# A nanobody against the phage regulator Cro

The surface this nanobody covers is a mostly helical patch of Cro, a DNA-binding transcriptional regulator from an uncultured Caudovirales phage. Every structure and binding outcome here comes from computation, and none from measurement.

Target sequence: MKIAQAEAHFGNRRKLAEALGITSQAVSQWAKRGQIPEGMAYKLEVITGGALKVNPIDYIPVAQMVAEIVPQQ

Starting nanobody: QVQLVETGGGLVQAGGSLRLSCAASGSTSSIEDMGWFRQAPGKEREFVATIYWSDGDTYYADSVKGRFTISRDNGKNMVYLQMHSLKPEDTAIYYCAALVRRGGLPEDLGLYWGQGTQVTVSS

Computed backbone of the complex, before any changes:
């Protein structure tokens, strides 16, 4: 999920931040990193009733699978 | 670390009803919400319903509003999806999902999935 896509859904960055209950500064840090954190992308999918969709490929599914298998070892 | 186990899937005729259950175990004190997604053959996984853990607020996909009800069991880490007026289009693997706080930062959320339970709606 892209920051620009989420901002367009809510109208602007400030409204996106308000919808998530965080600051506009926090959203700006995600823009610098180039993606919305996976947990926050999931929250956006839920609160929009599926209008925004999380794409698992954007969050490196192999790393997620490794974390499931090996994270404590 | 949270583990999720779905039960209650099966074969049901169109117009029928079914109740899915999801049991969460492990580090469950930090669960933020739990809910259900589904994936039909050849389609993307899609949101179905979620319930927020602190206040019980619920969210539904438009395709299931009025037919499905999500609830939780107070005192247990159980979430239920009551499905009514089932249609062949509801045929899918239903996955339980949990969003869990893992640290002090708002973006440090763990997303956990169950293995899925098959729901098949015949005409």
């Amino acid at each position: 999920m892209k920051i620009a896509q989420a901002e367009a859904h809510f109208g602007n960055r400030r409204k996106l931040a308000e919808a998530l209950g965080i600051t506009s500064q926090a959203v700006s840090q995600w823009a610098k990193r180039g993606q919305i954190p996976e947990g926050m992308a999931y929250k956006l999918e839920v609160i929009t009733g599926g209008a925004l969709k999380v794409n698992p490929i954007d969050y490196i599914p192999v790393a997620q699978m490794v974390a499931e298998i090996v994270p404590q070892q | 670390q949270v583990q999720l186990v779905e039960t209650g899937g099966g074969l049901v005729q169109a117009g029928g009803s079914l109740r899915l259950s999801c049991a969460a175990s492990g580090s469950t004190s930090s669960i933020e919400d739990m809910g259900w997604f589904r994936q039909a053959p050849g389609k993307e996984r899609e949101f179905v319903a979620t319930i927020y853990w602190s206040d019980g607020d619920t969210y539904y996909a438009d395709s299931v509003k009025g037919r499905f009800t999500i609830s939780r069991d107070n005192g247990k880490n159980m979430v239920y999806l009551q499905m009514h007026s089932l249609k062949p289009e509801d045929t899918a693997i239903y996955y339980c999902a949990a969003l869990v706080r893992r640290g002090g930062l708002p973006e440090d959320l763990g997303l956990y999935w169950g293995q899925g339970t098959q729901v098949t709606v015949s005409s």

Numbering runs sequentially along each chain, without an antibody scheme. At the start, the binder's framework residues F37 and F47 cover target Y42, E45, V46 and G49, while its CDR2 loop meets V46 and I47. CDR3 lies over target P37, G39, Y42 and K43, and binder E32 in CDR1 forms a salt bridge with that lysine.

All mutations are in the binder. Each mutant is built from, and compared with, the best design so far, called the incumbent.

## Y to T at position 59, L to Y at position 99

How does a mutant fare with threonine in CDR2 and tyrosine in CDR3?

It is predicted to bind more weakly, and the starting design stays. Binder Y59 rests against target V46 and I47, and L99 against G39, Y42 and K43. The mutant has no reliable pose, but threonine may reach too little and tyrosine may crowd its site.

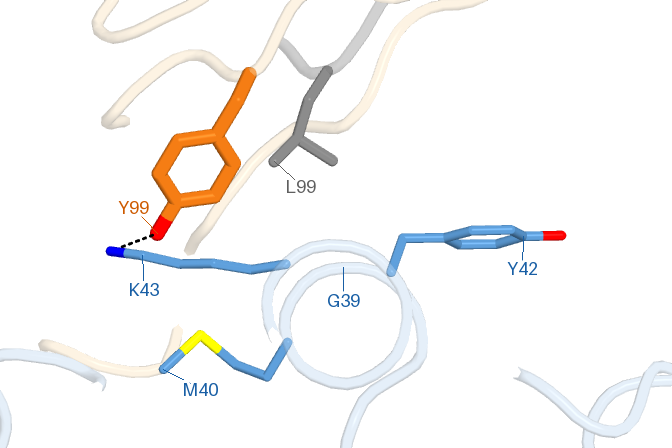
L to Y at position 99 near target G39, M40, Y42 and K43, with the old side chain gray, the new one orange and target residues blue. Throughout, dashed lines are the polar contacts of just the one model drawn; the text follows the consensus of the predictions, so the two can differ.

## T to L at position 50, Y to W at position 59, L to I at position 99

What comes of leucine and tryptophan in CDR2, with isoleucine in CDR3?

The trio is predicted to be harmless but no real gain, so the incumbent remains. Binder L50 still meets target V46, W59 covers V46 and I47, and I99 keeps G39 and K43 but loses Y42. The salt bridge to K43 passes from binder E32 to D33. Similar nonpolar surfaces apparently do similar work.

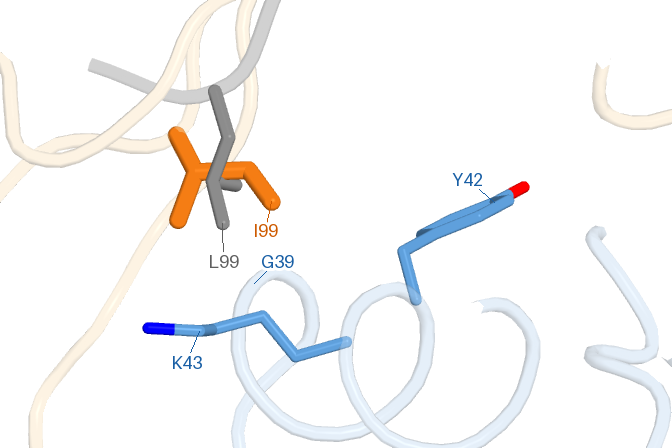
L to I at position 99, beside target G39, Y42 and K43.

## D to V at position 33, L to H at position 99, L to Y at position 111

Does valine in CDR1 go well with two rings in CDR3?

The modelled interaction gets weaker, and the mutations are dropped. In the incumbent, binder L99 and L111 both lean on target Y42, which D33 only grazes. Bulkier, more polar rings may fit poorly there, though no dependable pose confirms it.

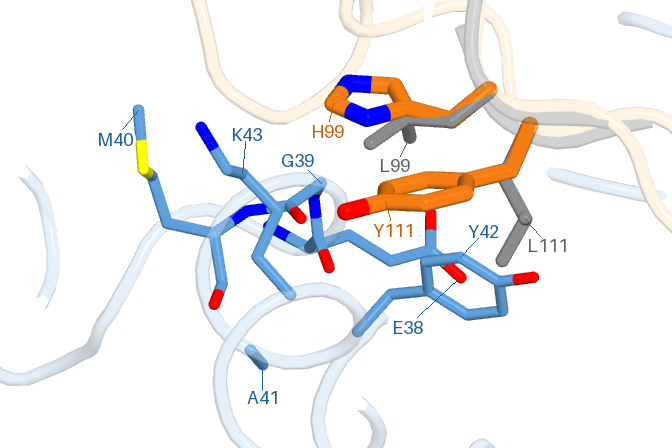
L to Y at position 111 and L to H at position 99, laid onto the earlier pose near target E38, G39, Y42 and K43.

## P to Y at position 106, L to H at position 109, L to D at position 111

Can CDR3 take tyrosine, histidine and aspartate together?

Predicted binding weakens, so none is kept. Binder P106 brushes target I22 and M40, L109 covers G39, and L111 meets Y42. The mutant's placement is uncertain, but losing both leucines removes nonpolar cover, and aspartate could be repelled by target E38.

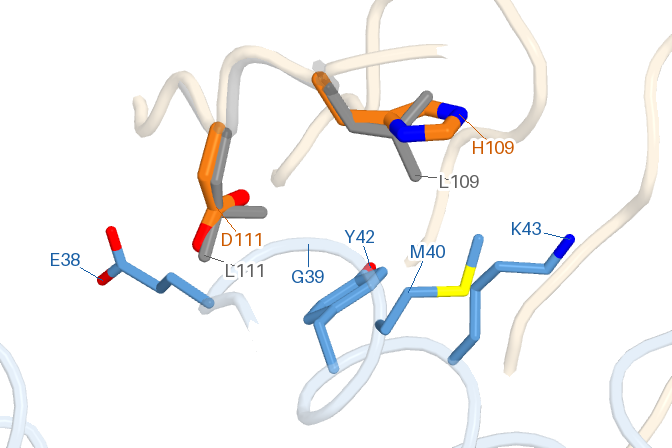
L to H at position 109 and L to D at position 111, laid onto the earlier pose near target E38, G39, M40 and Y42.

## Y to F at position 52, R to L at position 102

What happens when CDR2 loses a hydroxyl and CDR3 trades arginine for leucine?

This mutant is predicted to bind more tightly and becomes the incumbent. Binder Y52 has no consistent contact, whereas F52 settles against target V46 and I47, plausibly because a ring without a hydroxyl is easier to bury. Position 102 makes no lasting contact either way, but its contribution cannot be separated.

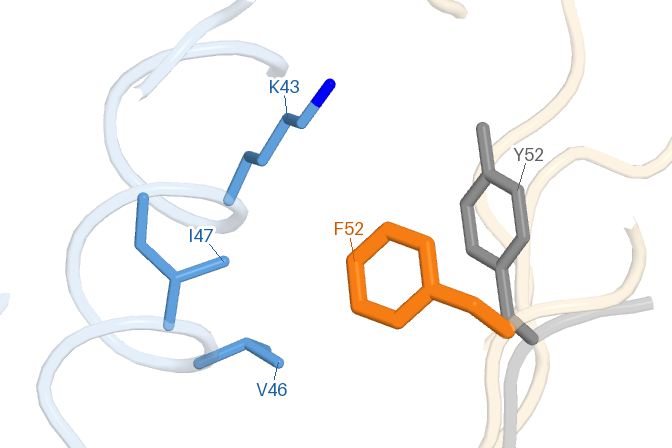
Y to F at position 52, beside target K43, V46 and I47.

## S to F at position 29, D to L at position 33, L to I at position 111

How do two nonpolar residues in CDR1 combine with isoleucine in CDR3?

The modelled interaction gets much weaker, and the incumbent holds. Binder S29 and D33 have no regular target partners, while L111 touches Y42. The mutant cannot be placed reliably, and these contacts do not explain the drop.

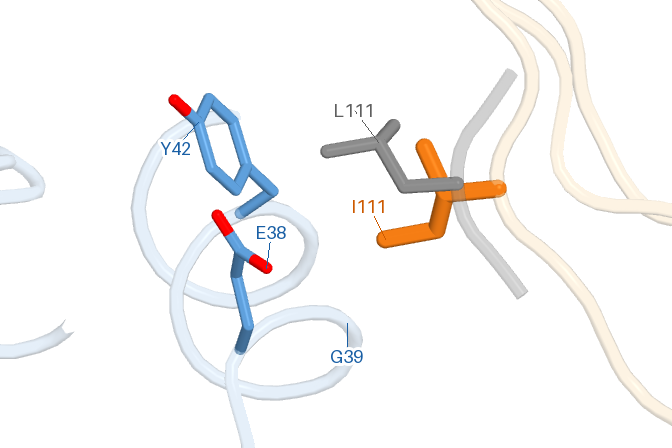
L to I at position 111, laid onto the earlier pose near target E38, G39 and Y42.

## L to G at position 99, P to E at position 106, L to E at position 111

What does CDR3 make of a glycine and two glutamates?

They are predicted to be very harmful and are discarded. The original side chains cover target G39 and K43, I22, and Y42, respectively. No clear pose emerges, but glycine probably leaves a gap, while the glutamates bring charge to nonpolar contacts.

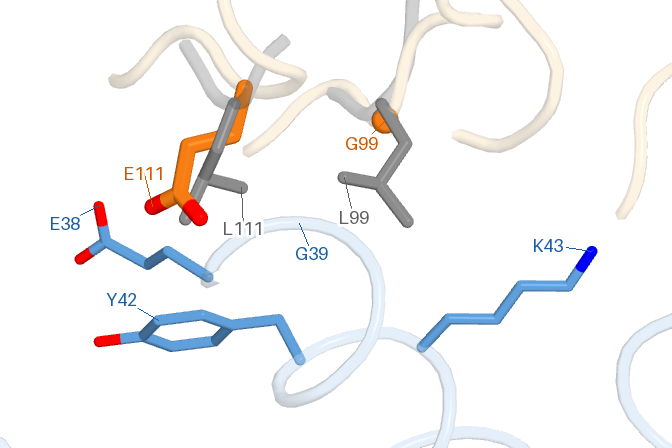
L to E at position 111 and L to G at position 99, laid onto the earlier pose near target E38, G39, Y42 and K43.

## F to L at position 52, E to I at position 107

How does leucine in CDR2 pair with isoleucine in CDR3?

Far weaker binding is predicted, leaving the incumbent in place. Binder F52 lies against target V46 and I47, and E107 against M40. The new arrangement is unresolved, though leucine may be a poor substitute for a broad, flat ring.

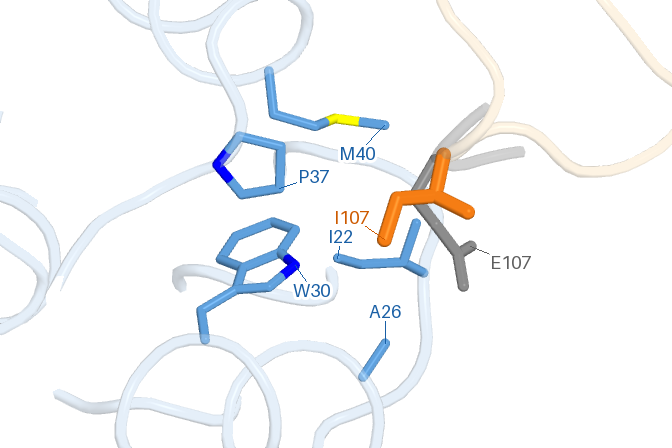
E to I at position 107, near target I22, A26, W30, P37 and M40.

## L to S at position 102, L to N at position 109

What follows when two CDR3 leucines become polar?

The modelled interaction weakens sharply, and both leucines stay. Binder L102 has no stable target contact, but L109 covers G39 and M40. Glycine leaves its backbone exposed to a nonpolar partner, a role asparagine may fill badly, although the mutant's pose is uncertain.

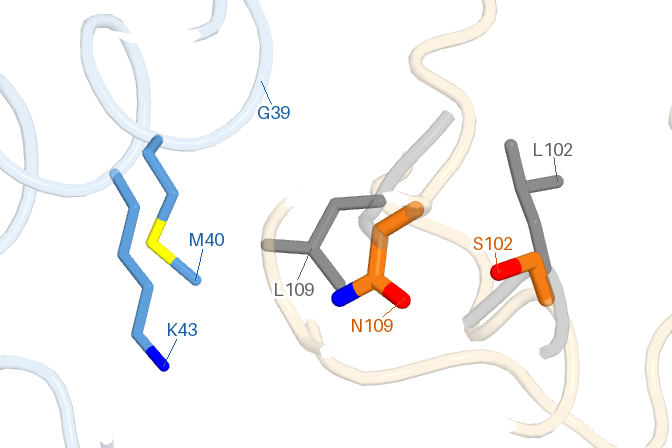
L to N at position 109 and L to S at position 102, laid onto the earlier pose near target G39, M40 and K43.

## T to L at position 50, F to Y at position 52, Y to L at position 59

How does CDR2 respond to two leucines and the return of its earlier tyrosine?

The mutant is predicted to bind much more weakly and is set aside. In the incumbent, all three positions meet target V46, and 52 and 59 also reach I47. Leucine at 50 is tolerated in an earlier mutant, so suspicion falls on the restored hydroxyl and the lost ring at 59, with no trustworthy pose to decide.

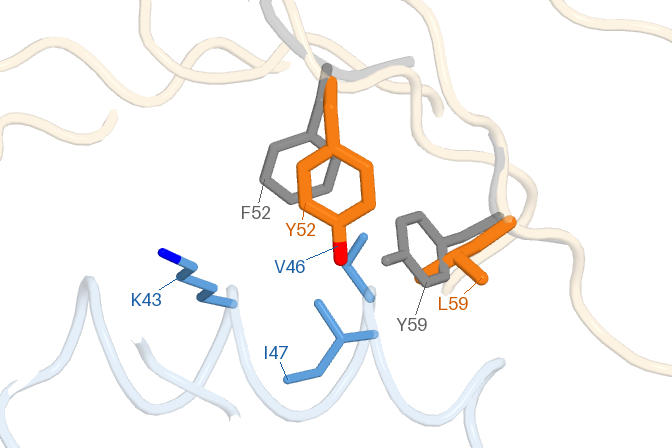
Y to L at position 59 and F to Y at position 52, laid onto the earlier pose near target K43, V46 and I47.

## P to I at position 106, L to N at position 109

What if asparagine in CDR3 comes with isoleucine in place of proline?

Predicted binding falls steeply, and the incumbent is unchanged. Binder P106 touches target I22, and L109 touches G39 and M40, but the mutant finds no convincing pose. Asparagine at 109 now features in two large losses, which implicates it without isolating it.

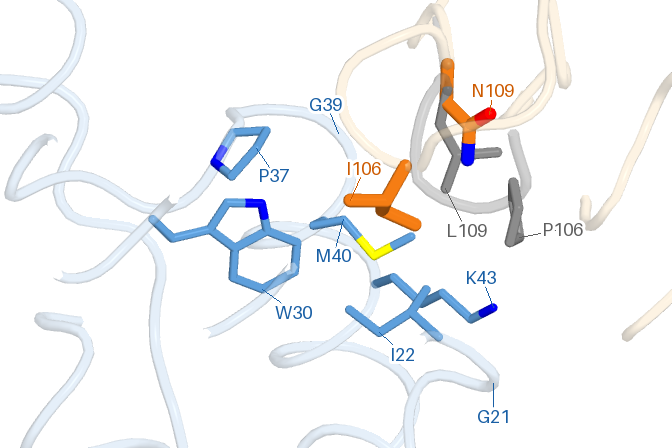
P to I at position 106 and L to N at position 109, laid onto the earlier pose near target I22, G39 and M40.

## D to L at position 33, L to I at position 111

How do these CDR1 and CDR3 mutations behave with serine left at 29?

The pair is predicted to be helpful and is carried forward. Binder L33 skims target V46, I111 touches E38 as well as Y42, and L99 regains contact with Y42. Isoleucine's branching may fit this edge better, though the credit is shared. The earlier mutant containing this pair differs only by F29, so that residue accounts for the predicted loss there.

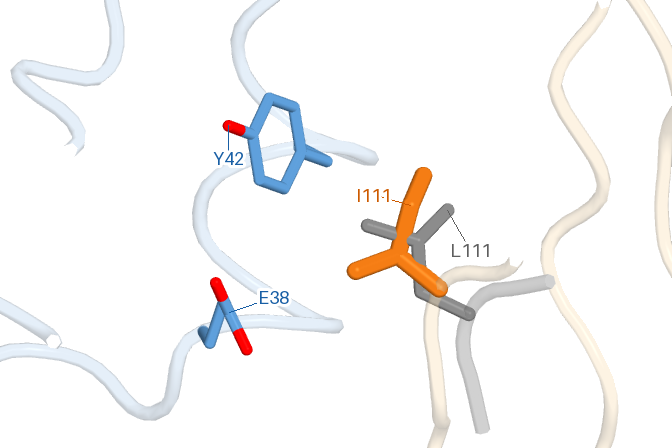
L to I at position 111, beside target E38 and Y42.

## F to L at position 52, L to V at position 99, L to G at position 109

What is the effect of smaller side chains across CDR2 and CDR3?

The modelled interaction becomes far weaker, so the larger ones stay. Binder L52 loses the contacts F52 makes with target K43 and I47, and V99 keeps G39 but loses Y42 and K43. Binder G109 forms a backbone hydrogen bond with G39 while giving up M40 and K43. That bond seems poor compensation for the lost packing.

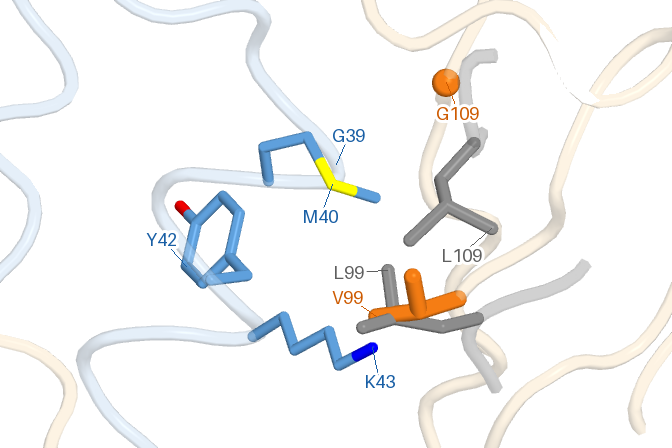
L to G at position 109 and L to V at position 99, near target G39, M40, Y42 and K43.

## S to F at position 29, L to F at position 33, F to L at position 52

How does the binder fare with two rings added to CDR1 and one removed from CDR2?

This combination is predicted to be strongly harmful and is not kept. Binder S29 has no settled contact, L33 only grazes target V46, and F52 covers K43 and I47. Leucine at 52 again accompanies a large loss, but without a credible pose the added rings remain suspects too.

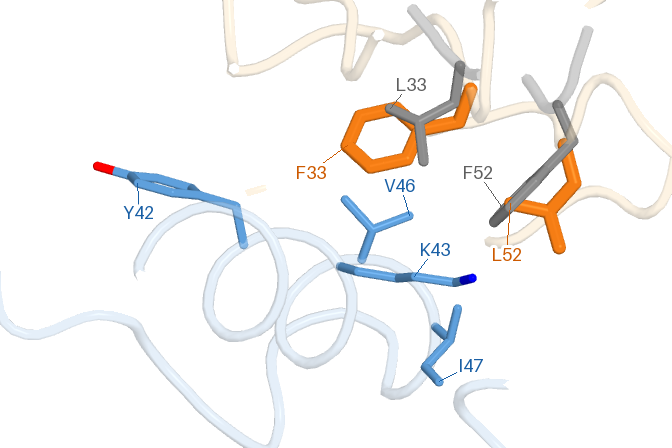
L to F at position 33 and F to L at position 52, near target Y42, K43, V46 and I47.

## E to L at position 32, L to H at position 99, P to R at position 106

What about leucine in CDR1, with histidine and arginine in CDR3?

Much weaker binding is predicted, and the incumbent stands. Binder E32 pairs with the charge of target K43, L99 contacts G39, Y42 and K43, and P106 meets I22. The mutant's pose is undetermined, but leucine cannot form the salt bridge, and histidine may suit the lysine's hydrocarbon stem poorly.

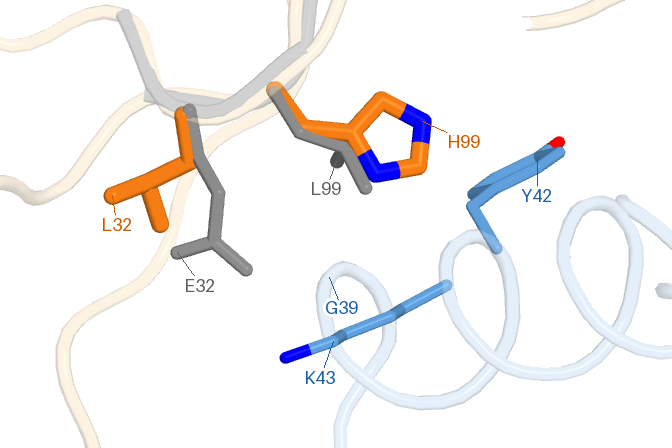
L to H at position 99 and E to L at position 32, laid onto the earlier pose near target G39, Y42 and K43.

## S to F at position 29, R to P at position 101, G to P at position 104

How does phenylalanine in CDR1 combine with two prolines in CDR3?

The modelled interaction gets stronger, making this mutant the incumbent. None of these positions consistently touches the target before or after, so contacts offer no explanation. The prolines may stiffen CDR3 in a useful shape. Given its earlier showing, the effect of F29 appears to depend on the surrounding sequence.

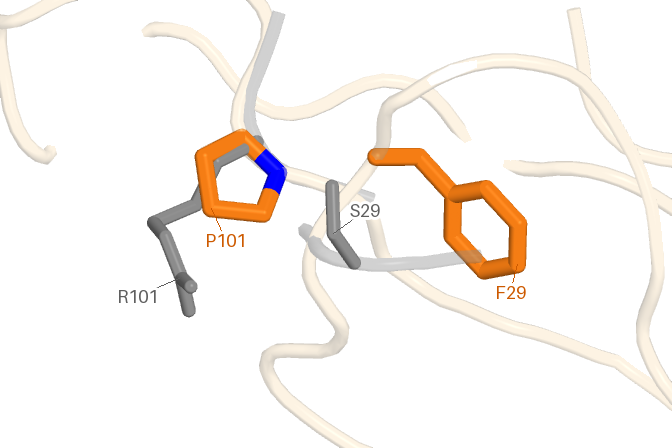
S to F at position 29 and R to P at position 101, with no target residue close enough to be drawn.

## T to M at position 50, P to L at position 106, E to V at position 107

What do methionine in CDR2 and two aliphatic residues in CDR3 bring?

This mutant is predicted to bind more weakly and is dropped. Binder M50 keeps target V46, but L106 only brushes I22 and M40, and V107 moves from M40 to A26. Binder F37 and F47 lose their packing against target E45 and G50, respectively. New contacts, including a hydrogen bond from F47 to E45 involving the backbone, apparently fail to compensate.

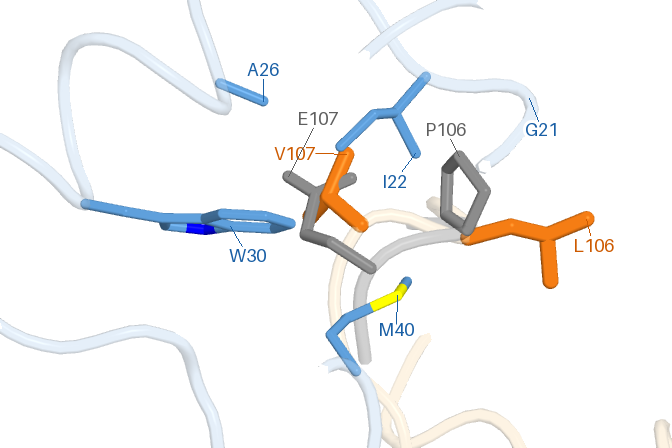
E to V at position 107 and P to L at position 106, near target G21, I22, A26, W30 and M40.

## The final design

The best design carries F29, L33, F52, P101, L102, P104 and I111. It is predicted to bind far more tightly than the start, with a well-defined modelled interface.

Final nanobody: QVQLVETGGGLVQAGGSLRLSCAASGSTFSIELMGWFRQAPGKEREFVATIFWSDGDTYYADSVKGRFTISRDNGKNMVYLQMHSLKPEDTAIYYCAALVPLGPLPEDLGIYWGQGTQVTVSS

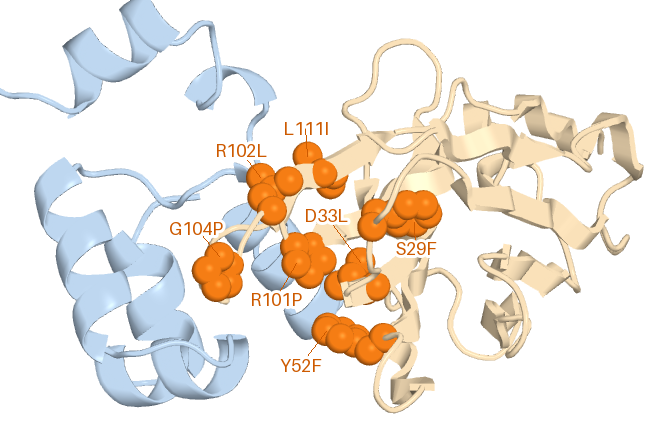
The whole final complex, with the target pale blue, the binder pale orange and side chains that differ from the start as orange spheres.

## What does this target want from a binder?

The predictions favor close nonpolar cover of the target from G39 to I47. Binder framework rings F37, F47 and W113 together span target Y42, E45, V46, G49 and G50, though none is tested by mutation. Over target K43, V46 and I47, CDR2 does best with phenylalanine at 52 and a ring at 59, while position 50 tolerates threonine or leucine.

In CDR3, the predictions favor leucine or isoleucine at 99 and 111, around target G39 and Y42, and leucine at 109 over G39 and M40. They also support keeping P106 against target I22, E107 against M40 and an acidic partner for K43. Prolines at 101 and 104 accompany a predicted gain without direct contact.

Substitutions to avoid include polar, charged or smaller residues at 99, 109 and 111, and leucine at 52. Because every mutant combines mutations, these preferences for single positions remain inferences.